# Designing a minibinder for a Flavobacteriaceae DUF3575 protein

The surface this binder covers is built mostly from beta strands. It offers backbone groups that another strand can pair with, several aromatic side chains and a few charged ones. It belongs to a DUF3575 domain-containing protein from Flavobacteriaceae, and the binder is a small protein of 93 residues. All structures and effects on binding described here come from computer prediction, not from laboratory measurement.

Target sequence: MRKMYLTTIALFAIGFMVKAQENVIKVNPLALAFGTMEIGYERVLNQKQSFQVDLGYTTFSTGGSKYSGFGIGAQYRFYIQEGKHAPEGWFLAPVANYSSSKADNFKTTVLVAGGVGGYQWNWNPITLDLYGGPAFYSVKSDDTAFSYGFDGLGVRVGFSLGFAF

Starting binder: MHLEYLLGDNPGKVTVKRKDKDGNPVTVTYTVTVKQAPIPPPNEVFIKAEPDDDPDDEALAAIKAAEVKVQLPFADLPDLLIVALKKLKDKLQ

In silico complex, binder last:
């Protein structure tokens, strides 16, 4: 019985938060064209700040080979444009990502940490964002016969289409 | 979608698990340099690992096998690269 009340309270709170119209659900149409499901959620925290979580999953088989992978990412956005507020305008964001993929018996794990800048358009309710910036990469791969790893500096570019509500 | 592009030369390691002549398990670690391939447009990202040491033939084969299996993972981009390569192979058949 207590679980029922807690579930009901949680569902009511979630519904109340959705009516705040400070949320953006995002997809990547190019990734979908190539068989990758990528979903992002941005939550506006105040007029100049938001938090975003991204989830990605892919799988395919060709000629008896299998590939699958997943990723999770996070951004904290600082919207810096005068006269606009989250989720619209120029922003700067520290970012972090974790991904893990497998091709047959070969597993690769990637950690990404960096900072990006970009712009988000909002044509209420449709959004589009585009961003890029430097990032550190830590790559590790394992197989039964060997392991491989390196750390590197690179550039990350991202874009997505979203729906604000 | 995220596109990832690795900059410059990066130090890395390849650890190879094998057995000595007596059948005992041993591991050998080679220092390698990981490079973004210098191919501007079209943007293809691939990695070369070159040993800093002077490895024997078995270790060279293991390092080359590591290069083929280690692709810079772009959560979205690996699909694009693998799909493009397989579609090209299928067209040639």

In the starting model, the binder's first strand and the loop after it form backbone hydrogen bonds with target Leu153, Val155, Val157 and Phe159. Its second strand pairs with target Ala145, Ser147 and Gly149, while nearby binder side chains rest on target Phe146, Tyr148 and Phe150. Each candidate makes one swap in the working design, meaning the best binder found up to that point.

1. M1R, at the start of the binder's first strand, brings a large predicted loss. Methionine lies against target Asn28, Leu30 and Phe159, and its backbone hydrogen-bonds to Glu38 and Phe159. With arginine, the model cannot place the binder reliably. A charged group may be a poor fit for this partly greasy spot.

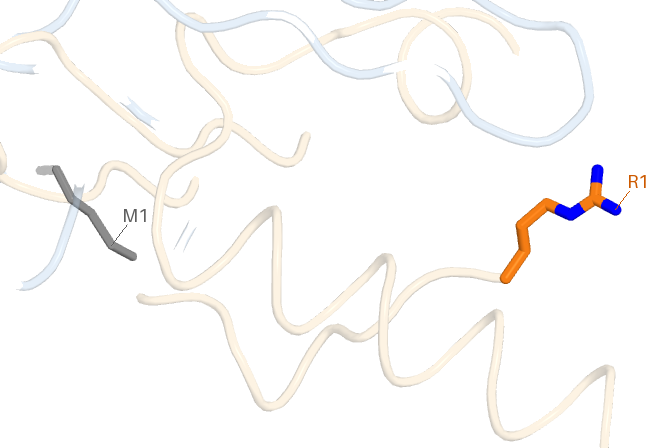
Close-up of M1R, with the old side chain in gray and the new one in orange; target residues, wherever these close-ups include them, are blue. In every panel, a dashed line is a polar contact in that particular model; a bond that most other predictions lack is treated as absent in the text.

2. N10D, in the second strand, is expected to hurt binding badly. Asparagine sits against target Gly152, whereas the aspartate version has no dependable bound structure. The two side chains are almost the same shape, which points to the added charge or the lost amide hydrogen-bond donor as the cause.

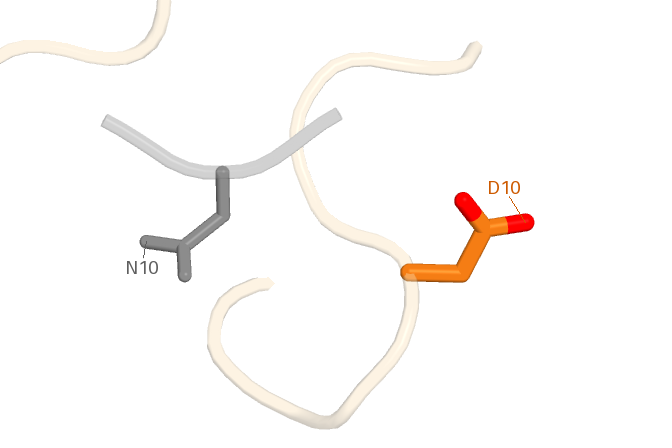
The N10D swap in close-up.

3. With M1S, predicted affinity falls steeply. Serine is probably too short to reach across target Leu30 and Phe159 as methionine does, and the binder's placement becomes uncertain. Together with the arginine result, this suggests that the position favors a sizeable nonpolar side chain.

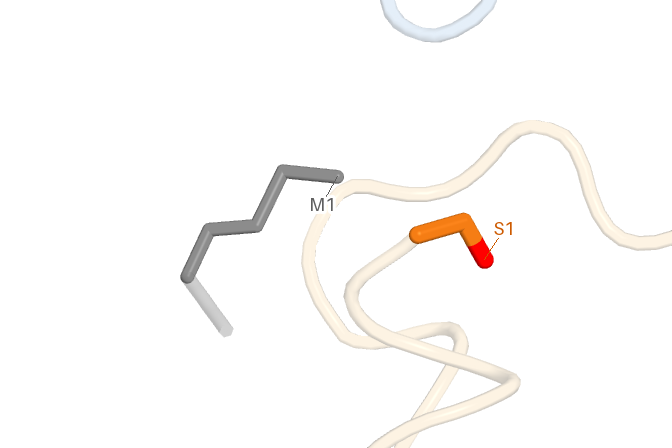
A close view of M1S.

4. L6S, further along the first strand, is predicted to diminish binding greatly. Leucine rests on the ring of target Phe150, and with serine no convincing complex emerges. A small hydroxyl-bearing side chain would likely leave that hydrophobic surface poorly covered.

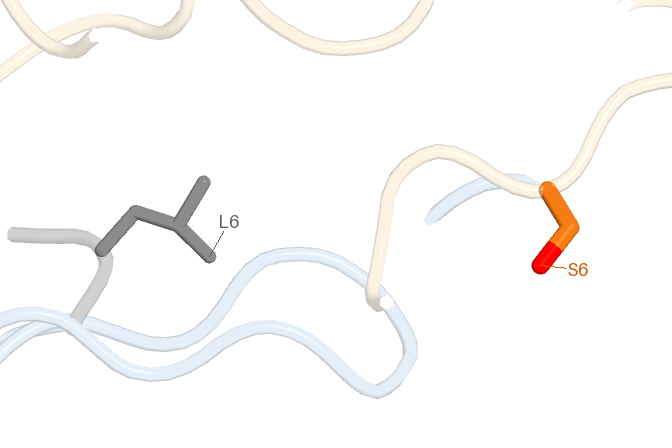
The binder's L6S swap, seen up close.

5. D79Q, in the binder's first helix, gives a large predicted gain. Aspartate only grazes target Thr58 and Tyr67, but glutamine hydrogen-bonds to Thr58 and lies against Phe60. Its extra length and neutral amide plausibly suit a hydroxyl next to an aromatic ring. Elsewhere, binder His2 gains a hydrogen bond to target Glu38, and binder Leu72 and Leu77 meet target Thr62 and Tyr137, respectively. Binder Met1 loses its packing and backbone bond with target Phe159. This candidate becomes the working design.

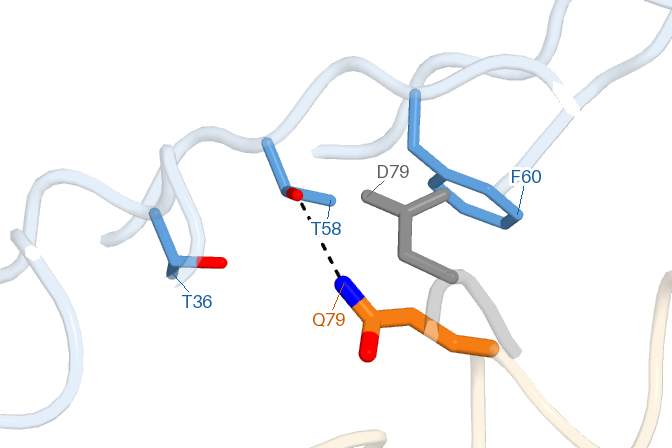
D79Q with target Thr36, Thr58 and Phe60.

6. After H2S, in the first strand, predicted binding is sharply reduced. Histidine hydrogen-bonds to target Glu38, Tyr131 and Arg156 and also presses against the latter two. The serine version cannot be positioned with confidence, presumably because a small hydroxyl cannot replace a ring that provides both polar atoms and a packing surface.

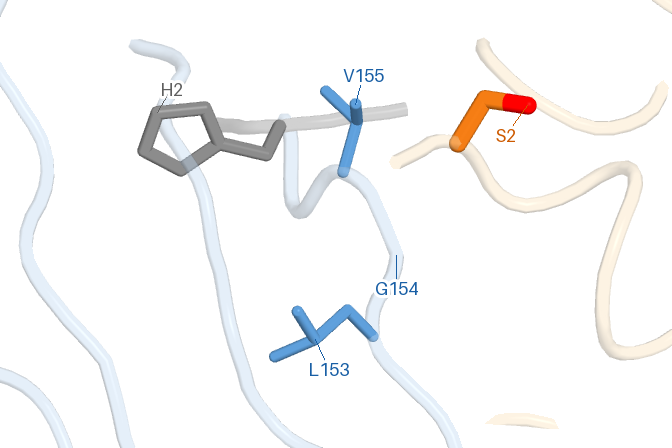
H2S, shown with target Leu153, Gly154 and Val155.

7. Q79K, in the helix, makes predicted affinity fall a long way. Glutamine engages target Thr58 and Phe60, while lysine yields no trustworthy arrangement of the two proteins. Both aspartate and lysine do much worse than glutamine here, so the site may disfavor charge of either sign.

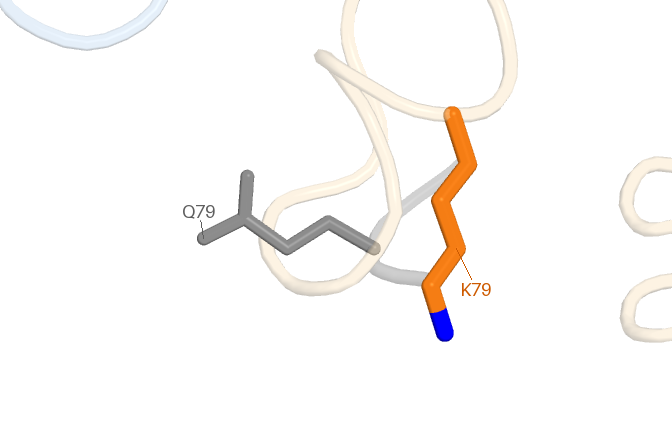
A close view of the Q79K swap.

8. V32A, in the third strand, is expected to help binding. Valine already contacts target Tyr148, and alanine keeps that contact while adding a hydrogen bond from its backbone. The smaller side chain may let the strand settle closer to the tyrosine. Binder Val34 also gains packing against target Tyr148, although binder Asn10 leaves target Gly152. The working design now carries V32A along with D79Q.

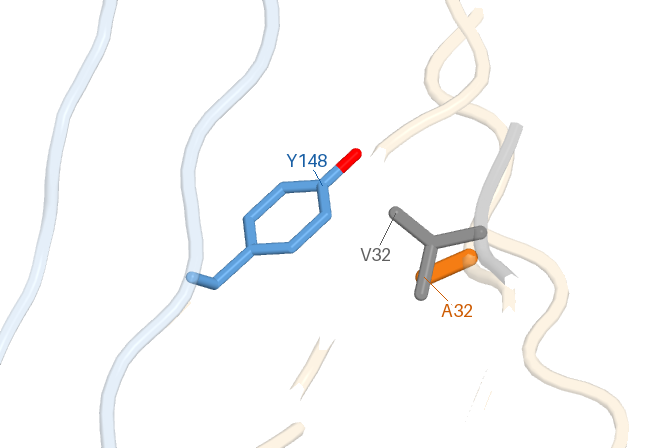
V32A beside target Tyr148.

9. G12F, in the second strand, produces a predicted loss. Glycine merely brushes target Tyr148, Gly149 and Phe150, and phenylalanine does settle against both aromatic rings. However, target Tyr148 loses its packing with binder Val14 and its hydrogen bond with binder Ala32, and binder Leu6 trades target Tyr137 for Gly152. The new ring seems to crowd out contacts worth more than its own.

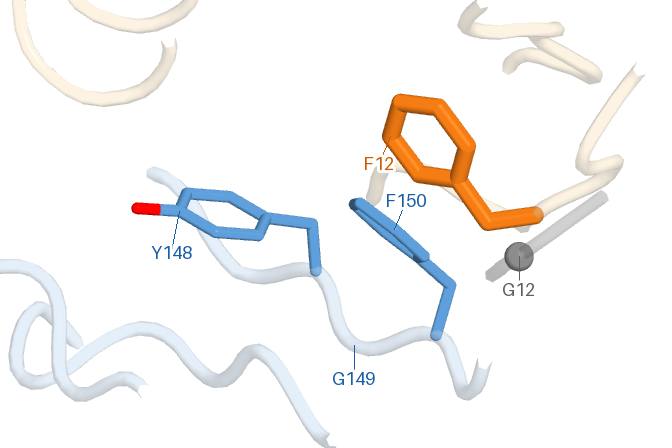
G12F with target Tyr148, Gly149 and Phe150.

10. L88R, late in the helix, is predicted to diminish binding severely. Leucine and arginine alike make only glancing contact with target Phe146, so the local contacts do not explain the result. Further away, binder Ala32 and Val34 lose their hold on target Tyr148, which may be the real cost. New contacts from binder Met1 to target Leu30 and from binder Asn10 to the backbone of target Leu153 do not make up the difference.

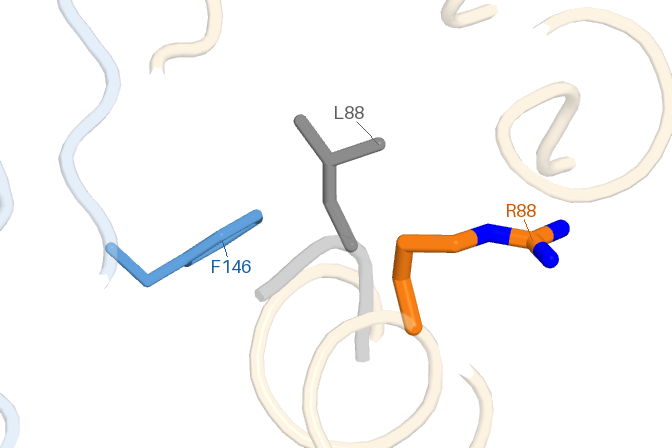
L88R and target Phe146.

11. H2Y, in the first strand, leads to a large predicted loss. In the working design, histidine fits among target Glu38, Tyr131, Arg156 and Gly158, but with tyrosine the model finds no reliable fit. Since serine also does poorly, the site appears to need histidine's particular size and arrangement of nitrogens.

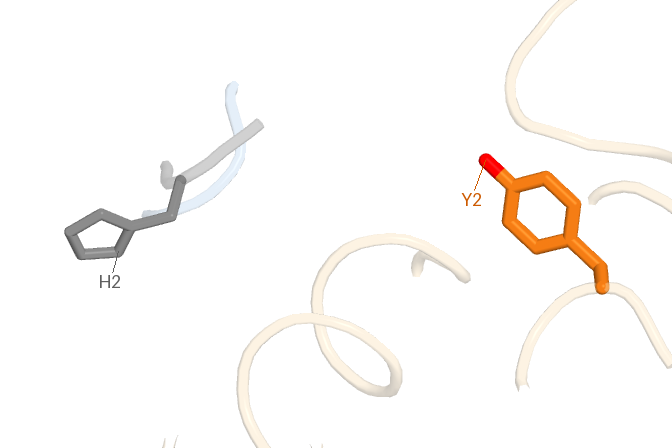
The H2Y swap at close range.

12. With K13I, in the second strand, predicted binding is essentially unchanged. Both residues only skim target Ser147, Tyr148 and Gly149, which probably explains why such a big change in chemistry matters so little. The working design keeps lysine.

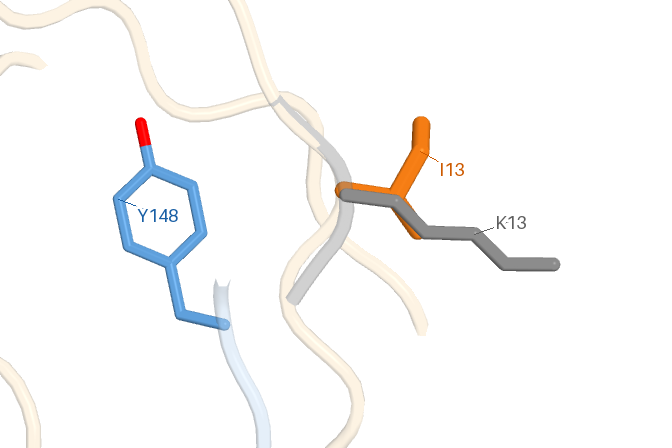
K13I, shown with target Tyr148.

13. V14T, also in the second strand, is expected to hurt a great deal. Valine nestles against target Phe146 and Tyr148, and the threonine version has no well-defined bound position. Threonine has nearly the same shape, with a hydroxyl replacing a methyl, so this aromatic patch seems to need a fully nonpolar partner.

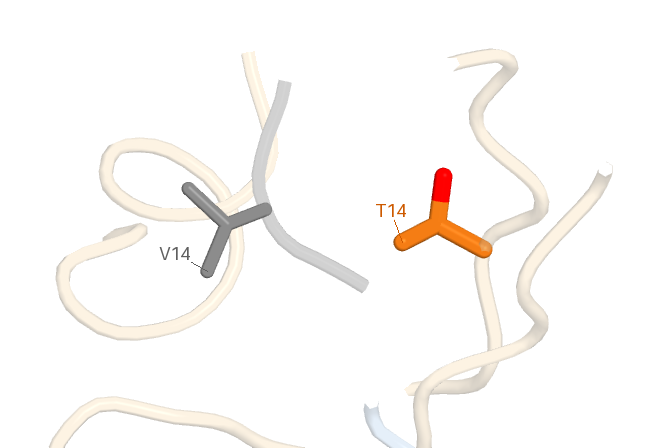
Close-up of the binder's V14T swap.

14. Q79L, in the helix, leaves predicted binding much reduced. Leucine makes no lasting contact to replace those of glutamine with target Thr58 and Phe60. The binder shifts, and its Met1, Glu4 and Leu81 lose interactions with target Asn28, Arg156 and Phe150, respectively. Being uncharged is apparently not enough here, and glutamine's reach and hydrogen bonding probably matter too.

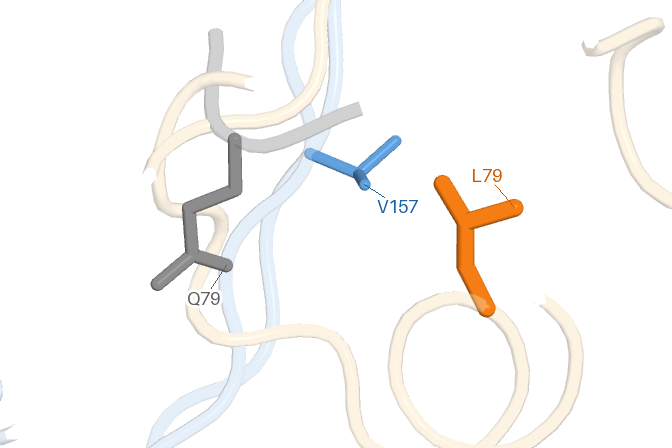
Q79L with target Val157.

15. With E4W, in the first strand, predicted affinity falls. Glutamate forms a salt bridge with target Arg156 and a hydrogen bond with Tyr137. Tryptophan still lies against both and also reaches target Asn97 and Val112, while binder Gln79 gains a hydrogen bond to target Thr36. The broader contact seems not to repay the loss of glutamate's well-matched polar interactions.

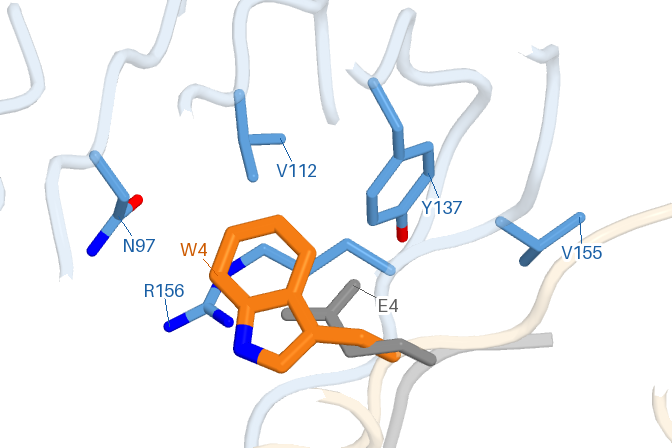
E4W among target Asn97, Val112, Tyr137, Val155 and Arg156.

16. A66G, in the fifth strand, carries a heavy predicted loss. Neither the working design's alanine nor the new glycine touches the target consistently. Even so, binder Pro78 comes away from target Val110, and binder Val83 from target Phe60 and Thr62. The effect looks indirect: flexible glycine may loosen the part of the fold that positions the helix.

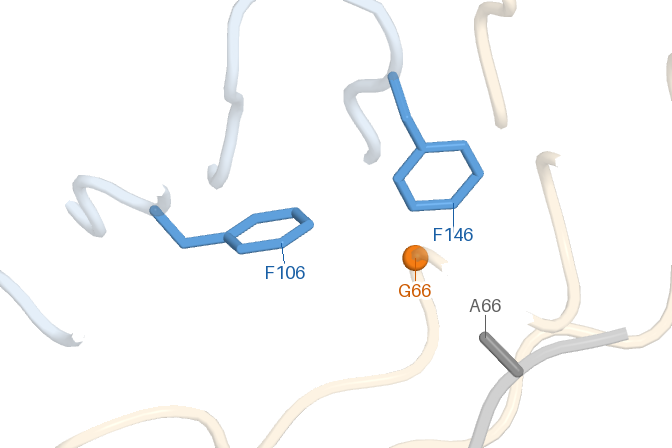
A66G, shown with target Phe106 and Phe146.

17. L6V, in the first strand, is predicted to diminish binding sharply. Leucine spans target Tyr137 and Phe150, whereas valine keeps no regular contact. The binder moves, and its Glu4, Ala32 and Val34 lose interactions with target Arg156, Tyr148 and Phe150, respectively. Serine and valine are both shorter than leucine, which suggests that reach matters here even when the side chain stays hydrophobic.

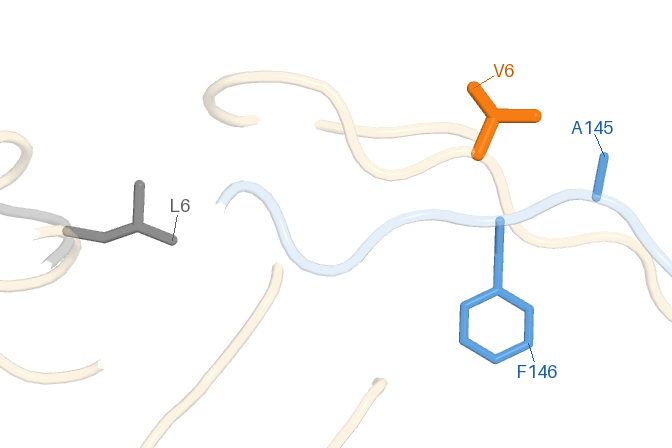
L6V with target Ala145 and Phe146.

The best design overall combines V32A and D79Q. Its predicted binding is greatly improved over the start, and its interface is modelled with confidence.

Final binder: MHLEYLLGDNPGKVTVKRKDKDGNPVTVTYTATVKQAPIPPPNEVFIKAEPDDDPDDEALAAIKAAEVKVQLPFADLPQLLIVALKKLKDKLQ

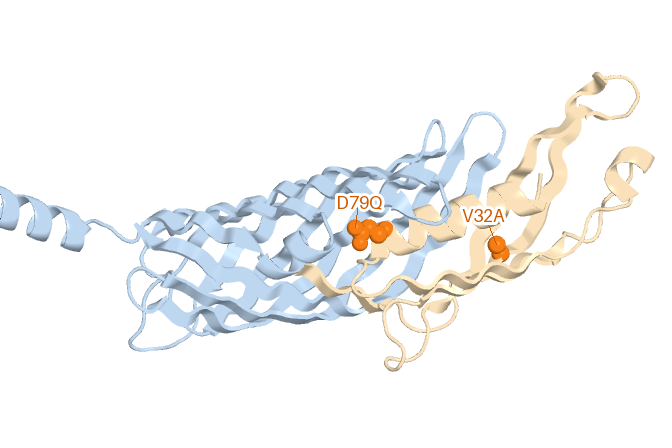
The whole final complex, with the target in pale blue, the binder in pale orange and the side chains changed by V32A and D79Q as orange spheres.

The predictions favor a binder that pairs strands with the target's backbone from Ala145 to Phe159 and supports that pairing with closely matched side chains. On the polar side, they favor binder His2 among target Glu38, Tyr131 and Arg156, and binder Glu4 opposite target Arg156 and Tyr137. The target's aromatic Tyr137, Phe146, Tyr148 and Phe150 suit nonpolar partners of particular sizes: a longer leucine at binder position 6, valine at 14 and a small alanine at 32. Binder Met1 and Asn10 also outperform the replacements tried.

Along the binder's helix, the predictions favor a neutral, hydrogen-bonding glutamine at position 79, facing target Thr58 and Phe60. Binder Leu81, Ile82, Val83 and Leu85 add hydrophobic packing, and binder Lys89 forms a salt bridge with target Asp143, although no swap tests these. The binder changes to avoid are charge at positions 1, 10, 79 or 88, polar or shortened side chains at 6 and 14, and bulky rings at 2, 4 or 12. Positions with little direct contact also call for care, as the models strongly prefer binder Ala66 to glycine and Leu88 to arginine.